Researcher: The target is a DUF2325 domain-containing protein.

Target sequence: MSVVIIGGNDRMISEYKQICKEYQCKAKVFTQMPGNLKGQIGNPDLLVLFTSTVSHKMINSALKEASKKNLSIARCHSASSTALKSILSDHFIVS

Starting nanobody, numbered sequentially along the chain: DVQLVESGGGLVQPGGSLRLSCAASESSISNYNVAWYRQGPGEQRELVAVIMRGGKTQYADSVKGRFTISRDNAKNMVYLLMSNLRPEDTAVYYCNRQVGGPWGQGTQVTVSS

Co-folded model of the target and the binder:
């Protein structure tokens, strides 16, 4: 399974990836706006938006791409490890 | 117009079966992940089963081997076939496209003698 994370704390990128790995997910993490958002998002199984750390323009762009591609979306103000674990457990079931 | 409507619930004896339906009236759901959740009395809503856009399925351990999620793209429907039902399966069941949309009213499943 694949996850794209937009926002969050750049010091936590390795922790975000490790948490996703525990849910059998490969993660791409963009703490800043990528130059080609459309191409970089791709078609993940889940798009996670940590809204406290990103601009409204970045949020709106990500939501627009997710809508065009019918992606599953989780939006969360908090970018903590606990918030990410809660999001993943609400969208995926690990065997 | 992307409101999903749950149906097919009812009262059933332990060991019985039900098939729940998840319908969209105006939009295709074939290109979305769709999940069933349930909420028992006094409990938090829990994820029960997922069918991914590509057809991959996932099940909570509590329902593995008893519940089957499926999709019929021609009818724009997602189903949850529940077999060998137990009293602990009693809950309101909801389906949702995992895109942050509103919850439907759900369909009540009651497993009781």
């Amino acid at each position: 399974m694949s996850v794209v994370i937009i926002g969050g704390n750049d010091r936590m990128i390795s922790e975000y990836k490790q948490i996703c790995k525990e849910y059998q997910c490969k993660a791409k993490v963009f703490t800043q706006m990528p130059g080609n958002l459309k191409g970089q998002i791709g078609n993940p199984d889940l798009l996670v938006l940590f809204t406290s750390t990103v601009s409204h323009k970045m949020i709106n762009s990500a939501l627009k791409e997710a809508s065009k591609k019918n992606l599953s979306i989780a939006r969360c103000h908090s970018a903590s490890s606990t918030a990410l674990k809660s999001i993943l457990s609400d969208h995926f079931i690990v065997s | 117009d992307v409101q999903l409507v749950e149906s097919g619930g009812g009262l059933v004896q332990p060991g019985g079966s039900l098939r729940l339906s998840c319908a969209a009236s105006e939009s295709s759901i074939s290109n979305y992940n769709v999940a069933w959740y349930r909420q028992g009395p006094g409990e938090q809503r829990e994820l029960v089963a997922v069918i991914m856009r590509g057809g991959k399925t996932q099940y909570a351990d509590s329902v593995k081997g008893r519940f089957t999620i499926s999709r019929d793209n021609a009818k724009n429907m997602v189903y949850l076939l529940m077999s060998n039902l137990r009293p602990e399966d009693t809950a309101v069941y909801y389906c949702n496209r995992q895109v942050g949309g509103p919850w439907g009213q759900g369909t009540q499943v009651t497993v009781s003698s």

Modeller: All structures and binding outcomes here are computer predictions, not measurements.

Researcher: What do Gln98 to Leu and Val99 to Pro do in the binder's CDR3?

Modeller: They give a poorer predicted binder. Leu98 still rests against the target's His91, now joined by Pro99, but Gln98's hydrogen bonds to the backbone of target Ile73 and His91 disappear. The binder also loses bonds to target Asn70 and Asp90, so lost polar anchoring is a plausible cause.

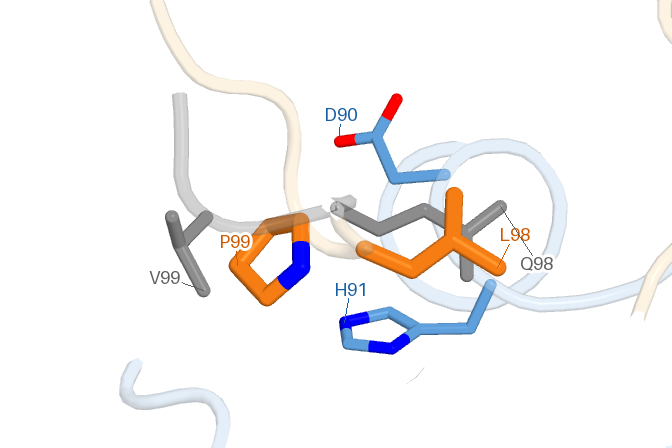
Gln98 to Leu and Val99 to Pro near target Asp90 and His91, with old side chains gray, new ones orange and target residues blue. The close-ups each come from a single predicted structure, whose polar contacts are dashed; the description keeps to bonds found in a majority of the models.

Researcher: And Met52 to Asn with Tyr59 to Lys, in CDR2?

Modeller: This variant comes out ahead in the prediction and becomes the parent sequence. Met52 lay against the target's Met1 and Phe92. Asn52 keeps Met1 and hydrogen-bonds to target Asp45, whose carboxylate suits an amide donor. Binder Gln58 also gains contacts with target Met1 and Tyr23. Position 59 only grazes target Ile93 either way, but the credit can't be divided.

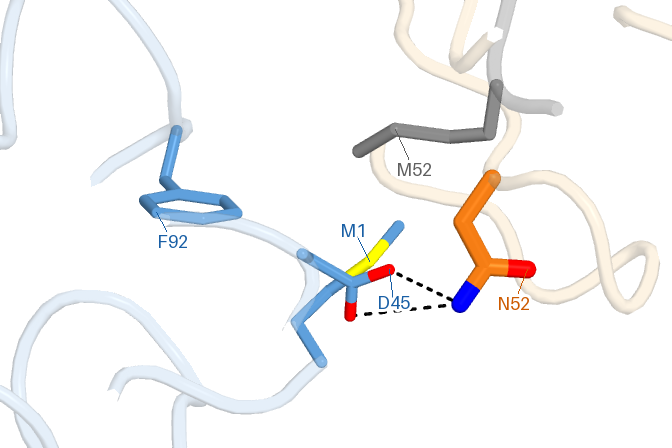
Met52 to Asn, with target Met1, Asp45 and Phe92.

Researcher: How about Arg53 to Lys and Gln58 to Asn, in the same loop?

Modeller: That is a large predicted loss. Lys53 preserves the bond to the backbone of target Lys69 and adds one to Asn43. However, Gln58 touched the target's Met1, Phe92 and Ile93 and bonded to the backbone of Tyr23 and Ile93, whereas Asn58 merely lies against Ile93. The shorter amide probably lacks the reach.

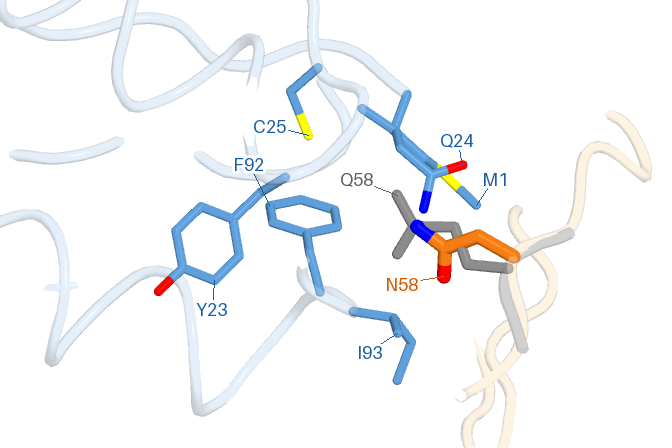
Gln58 to Asn, with target Met1, Tyr23, Phe92 and Ile93.

Researcher: What about Asn33 to Gln in CDR1, with Arg53 to Thr?

Modeller: The pair is computed to be strongly unfavorable. Asn33 hydrogen-bonded to both the side chain and backbone of target Asp45, which Gln33 only brushes. Thr53, much shorter than arginine, loses target Lys69 and finds no lasting partner. Either loss could matter.

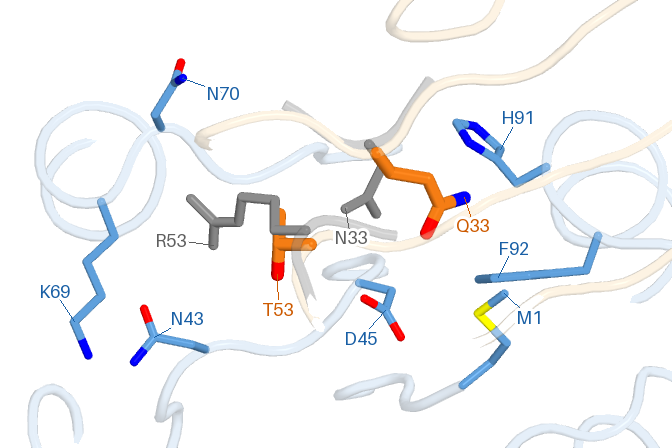
Asn33 to Gln and Arg53 to Thr, with target residues including Asp45 and Lys69.

Researcher: Suppose CDR2 takes Asn52 to Asp and Thr57 to Ile.

Modeller: The variant falls far behind in the prediction, with no reliable placement on the target. Thr57 had little contact, while Asp52 would replace a donor to target Asp45 with another negative charge. Repulsion is a reasonable guess.

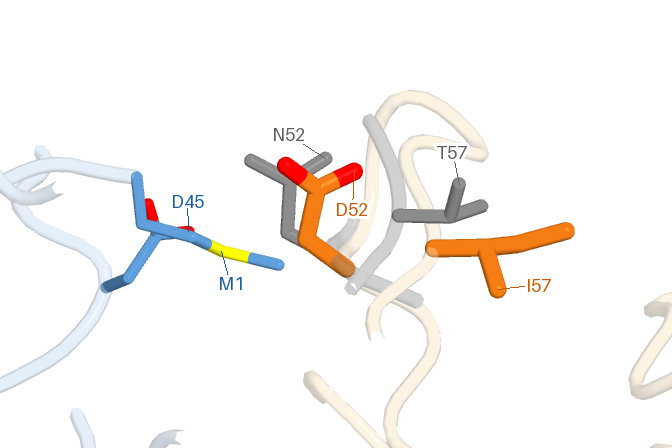
Asn52 to Asp and Thr57 to Ile, with target Met1 and Asp45.

Researcher: What does Lys56 to Met do alone, also in CDR2?

Modeller: Predicted binding is essentially unchanged, and the parent sequence stays. Both side chains just skim the target's Met1, so the charge seems dispensable.

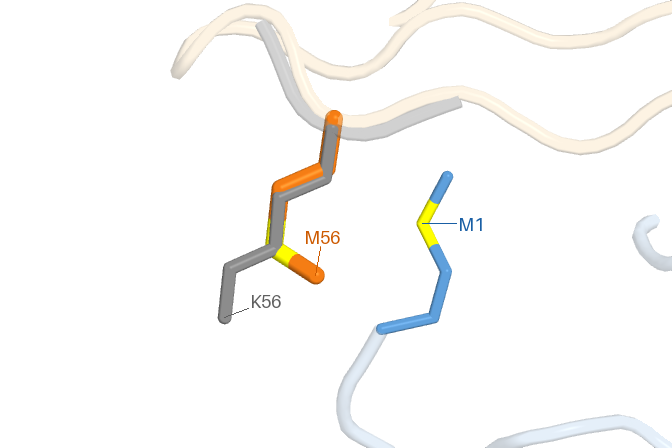
Lys56 to Met beside target Met1.

Researcher: And Val50 to Ala with Arg53 to Phe, in that loop?

Modeller: They make a much poorer predicted binder, without a dependable docking position. Val50 lightly touched target Met1 and His91, and shrinking it may leave a gap. Phenylalanine's ring cannot supply Arg53's hydrogen bond to target Lys69.

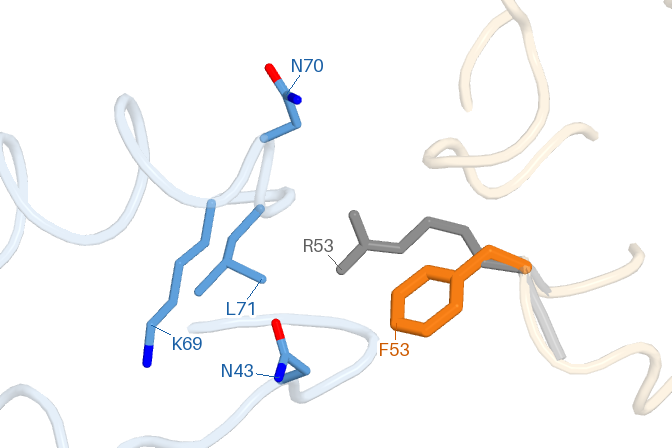
Arg53 to Phe, overlaid on the parent sequence's pose, with target Asn43, Lys69, Asn70 and Leu71.

Researcher: How do Asn52 to Pro and Gln98 to Phe fare?

Modeller: The predicted loss is large, and the binding arrangement becomes uncertain. The substitutions remove amides that bonded to target Asp45 and the His91 backbone. Neither new side chain can do that, and proline may also distort CDR2.

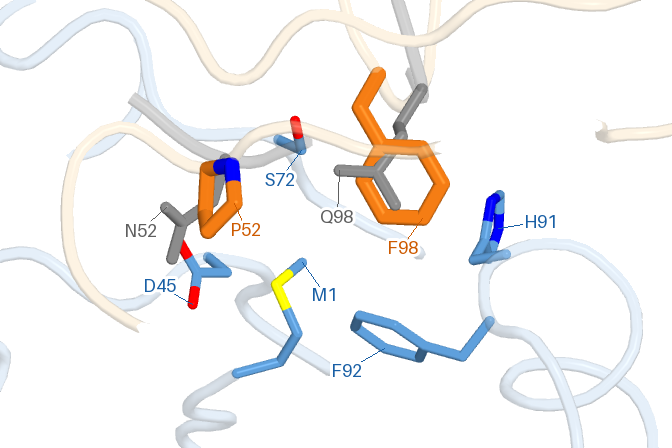
Asn52 to Pro and Gln98 to Phe, with target residues including Asp45 and His91.

Researcher: What happens with Lys56 to Ser and Lys59 to Tyr?

Modeller: This variant comes out behind in the prediction. Before and after, these positions only graze target Met1 and Ile93, so contacts don't explain it. Since it restores the starting Tyr59, lysine may have contributed to the earlier gain, though Ser56 confounds that reading.

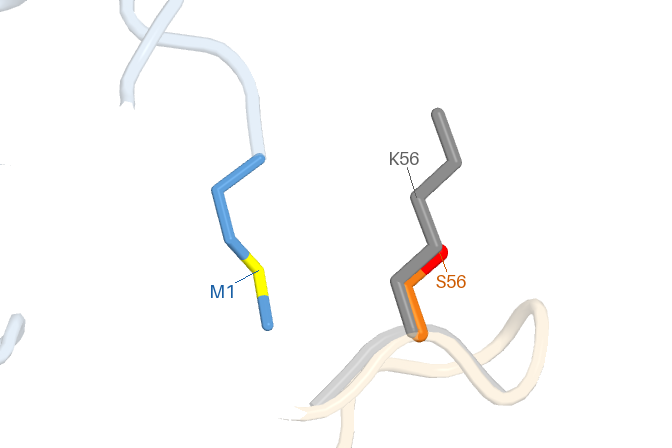
Lys56 to Ser beside target Met1.

Researcher: And Thr57 to Asn with Lys59 to Pro?

Modeller: Together they are computed to be unfavorable. The faint contacts with target Met1 and Ile93 persist, offering no explanation. Proline could strain the backbone next to binder Gln58.

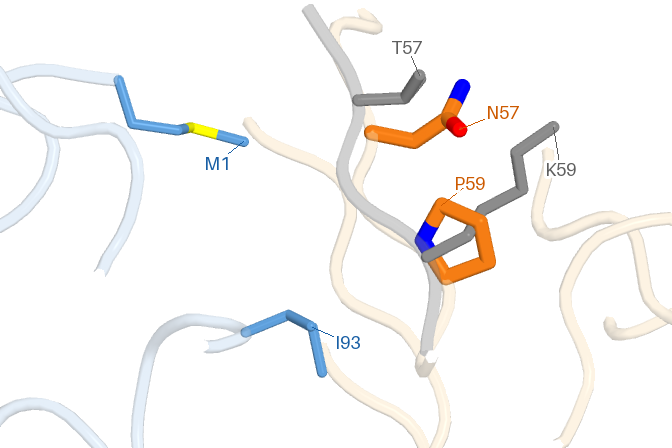
Thr57 to Asn and Lys59 to Pro, with target Met1 and Ile93.

Researcher: What about Gly54 to Ser in CDR2 and Gly100 to Glu in CDR3?

Modeller: The result is a better predicted binder, which becomes the parent sequence. Neither glycine had a lasting target contact, nor does Ser54. Glu100, however, reaches the target's strand, hydrogen-bonding to Ser72 and the Ile73 backbone. That makes it the likelier contributor, although it isn't tested alone.

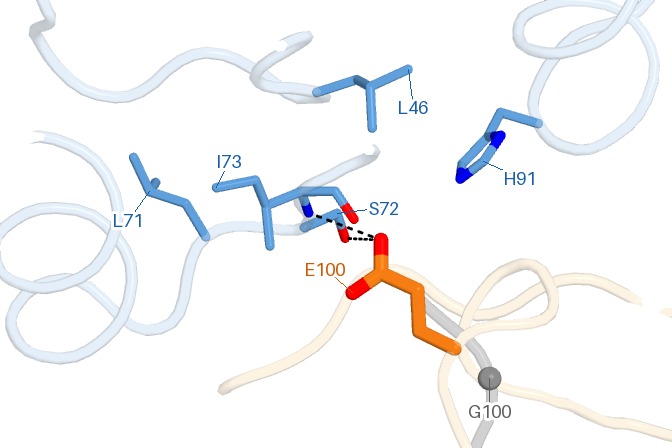
Gly100 to Glu, with target residues including Ser72 and Ile73.

Researcher: How does Lys56 to Trp compare?

Modeller: It is a predicted loss. The large ring still only skims target Met1. Elsewhere, some contacts form, while CDR3 loses contacts with target Ser72, Asp90 and His91. As methionine was tolerated, bulk may matter more than charge, perhaps by shifting the binder.

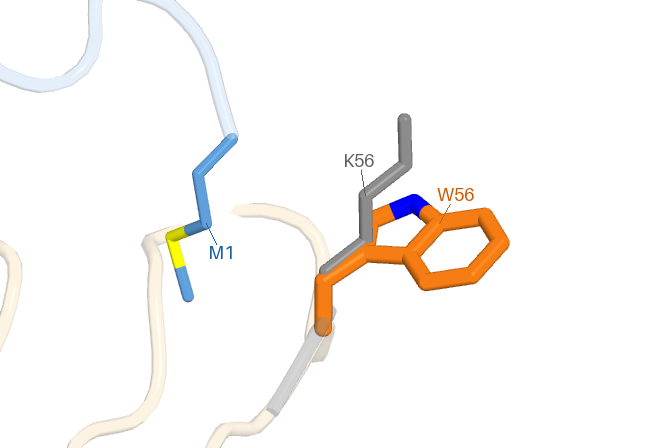
Lys56 to Trp beside target Met1.

Researcher: And Val50 to Lys with Arg53 to Leu?

Modeller: These come out far behind in the prediction, leaving no trustworthy complex. Lys50 would put a long, charged side chain where valine sat near target Met1 and His91. Leu53 cannot replace arginine's bond to target Lys69. Either could be responsible.

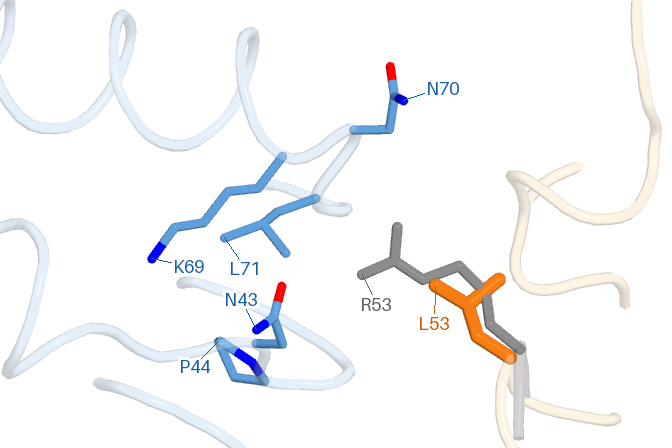
Arg53 to Leu, overlaid on the parent sequence's pose, with target residues including Asn43 and Lys69.

Researcher: What does Gln58 to Leu do by itself?

Modeller: It is computed to be strongly unfavorable. Leucine keeps contact with target Met1, Phe92 and Ile93 and adds Gln24, but cannot bond to the Tyr23 and Ile93 backbone. CDR3 also loosens from target Asp90 and His91, and a new salt bridge from binder Glu100 to target Arg75 doesn't compensate. Nonpolar contact alone appears insufficient at position 58.

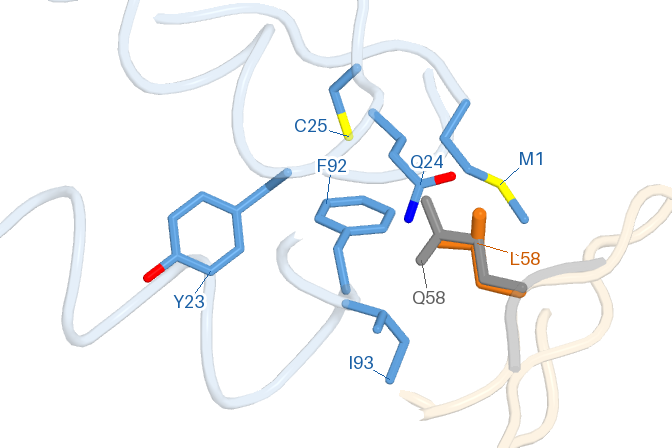
Gln58 to Leu, with target Met1, Tyr23, Gln24, Phe92 and Ile93.

Researcher: And Gln58 to Asn with Glu100 to Gln?

Modeller: This is a far poorer predicted binder. Asn58 again retains only its contact with target Ile93, and neutral Gln100 lets go of target Ser72 and Ile73. Length at 58 and charge at 100 may both count.

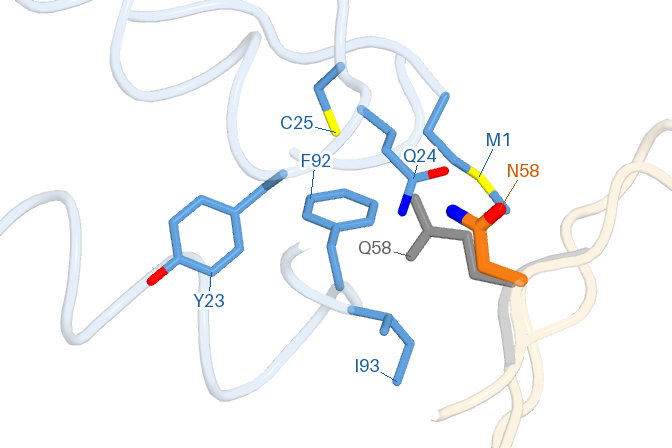
Gln58 to Asn, with target residues including Met1, Tyr23, Phe92 and Ile93.

Researcher: How about Asn52 to Pro with Gln98 to Leu?

Modeller: They bring a large predicted loss, with no credible docked structure. The side chains that bonded to target Asp45 and His91 both become nonpolar. This resembles the earlier Pro52 variant and doesn't separate the two positions.

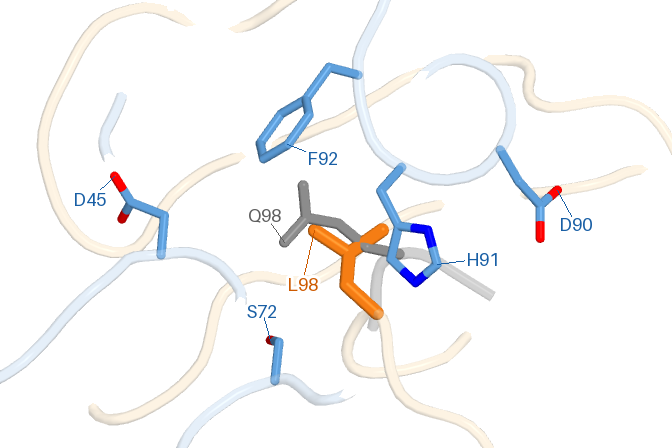
Gln98 to Leu, with target residues including Asp45 and His91.

Researcher: What happens with Asn33 to Tyr?

Modeller: It is computed to be favorable and joins the parent sequence. Asn33 bonded to the backbone of target Asp45. Tyr33 instead lies against target Asp45, His91 and Phe92 and bonds to the His91 backbone, so a ring with a polar tip seems to fill this site better. Meanwhile, binder Arg53 switches from target Lys69 to Asn43, and binder Gln98 gives up its bonds to His91.

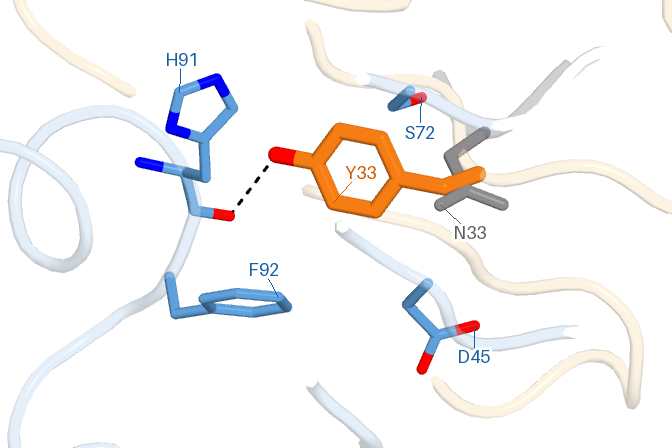
Asn33 to Tyr, with target Asp45, Ser72, His91 and Phe92.

Researcher: And Gln98 to Leu alone?

Modeller: The variant drops far behind in the prediction and cannot be placed reliably. In this parent sequence, Gln98 bonds to the backbone of target Ile73, which leucine's side chain cannot do. Together with the other Leu98 and Phe98 variants, this suggests a need for a polar side chain.

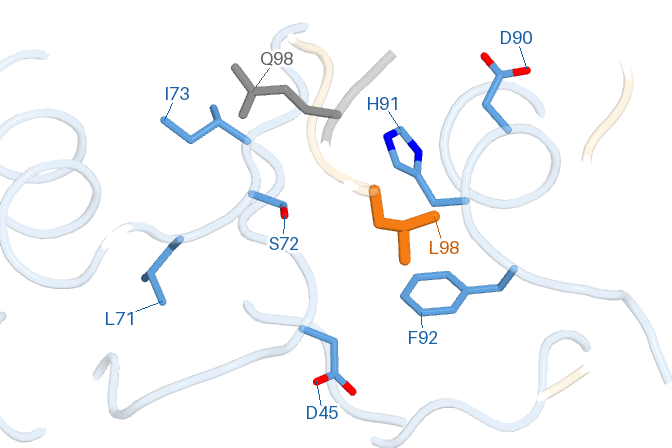
Gln98 to Leu, overlaid on the parent sequence's pose, with target residues including Ile73 and His91.

Researcher: What about Asn52 to Trp?

Modeller: The predicted loss is large. Tryptophan touches target Met1, Asp45 and Phe92 but lacks the hydrogen bond to Asp45. Binder Tyr33 loses contact with Asp45 and Phe92, as if crowded out, and binder Arg53 loses its bond to target Asn43.

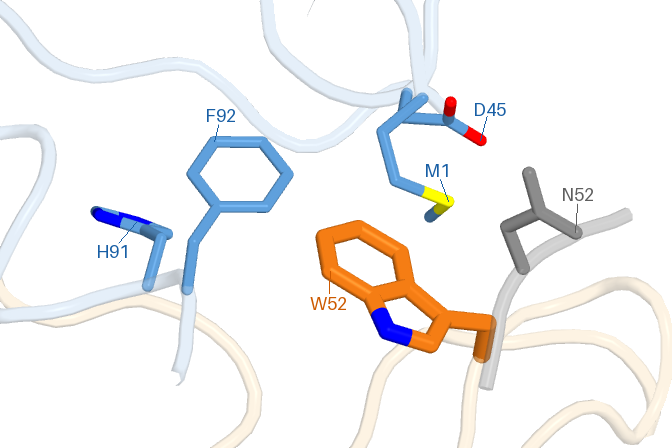
Asn52 to Trp, with target Met1, Asp45, His91 and Phe92.

Researcher: Which design is best overall?

Modeller: The one carrying Asn33 to Tyr, Met52 to Asn, Gly54 to Ser, Tyr59 to Lys and Gly100 to Glu. It is a far better predicted binder than the start, with a confidently modelled interface.

Its sequence: DVQLVESGGGLVQPGGSLRLSCAASESSISNYYVAWYRQGPGEQRELVAVINRSGKTQKADSVKGRFTISRDNAKNMVYLLMSNLRPEDTAVYYCNRQVEGPWGQGTQVTVSS

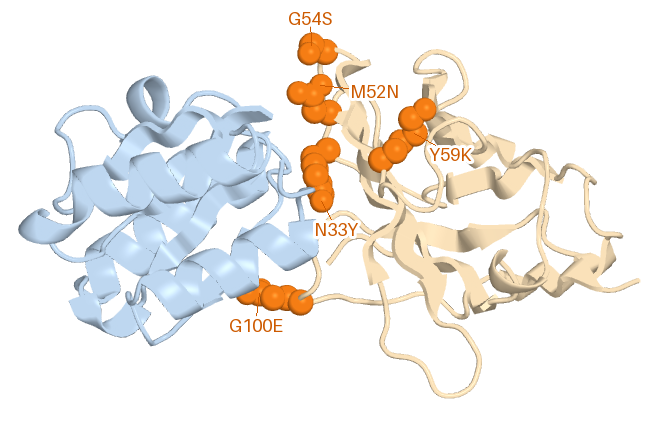
The final complex, with the target pale blue, the binder pale orange and changed side chains as orange spheres.

Researcher: What does this target want from a binder?

Modeller: The predictions favor nonpolar contact secured by hydrogen bonds, often to the target's backbone. The binder's Tyr33 and framework Leu47 cover target His91 and Phe92, while framework Tyr37 bonds to Asp90. CDR2 does best with a compact, neutral donor at 52 for target Asp45, a long donor at 53 near Asn43, and glutamine at 58 spanning Tyr23 and Ile93. In CDR3, they favor polar Gln98 for target Ile73 and an acid at 100, which ends up in a salt bridge with target Arg75.

They disfavor leucine at 58 or 98 and tryptophan at 52 or 56. On the weaker evidence of paired substitutions, they also argue against shortening 58, aspartate or proline at 52, and short or nonpolar side chains at 53.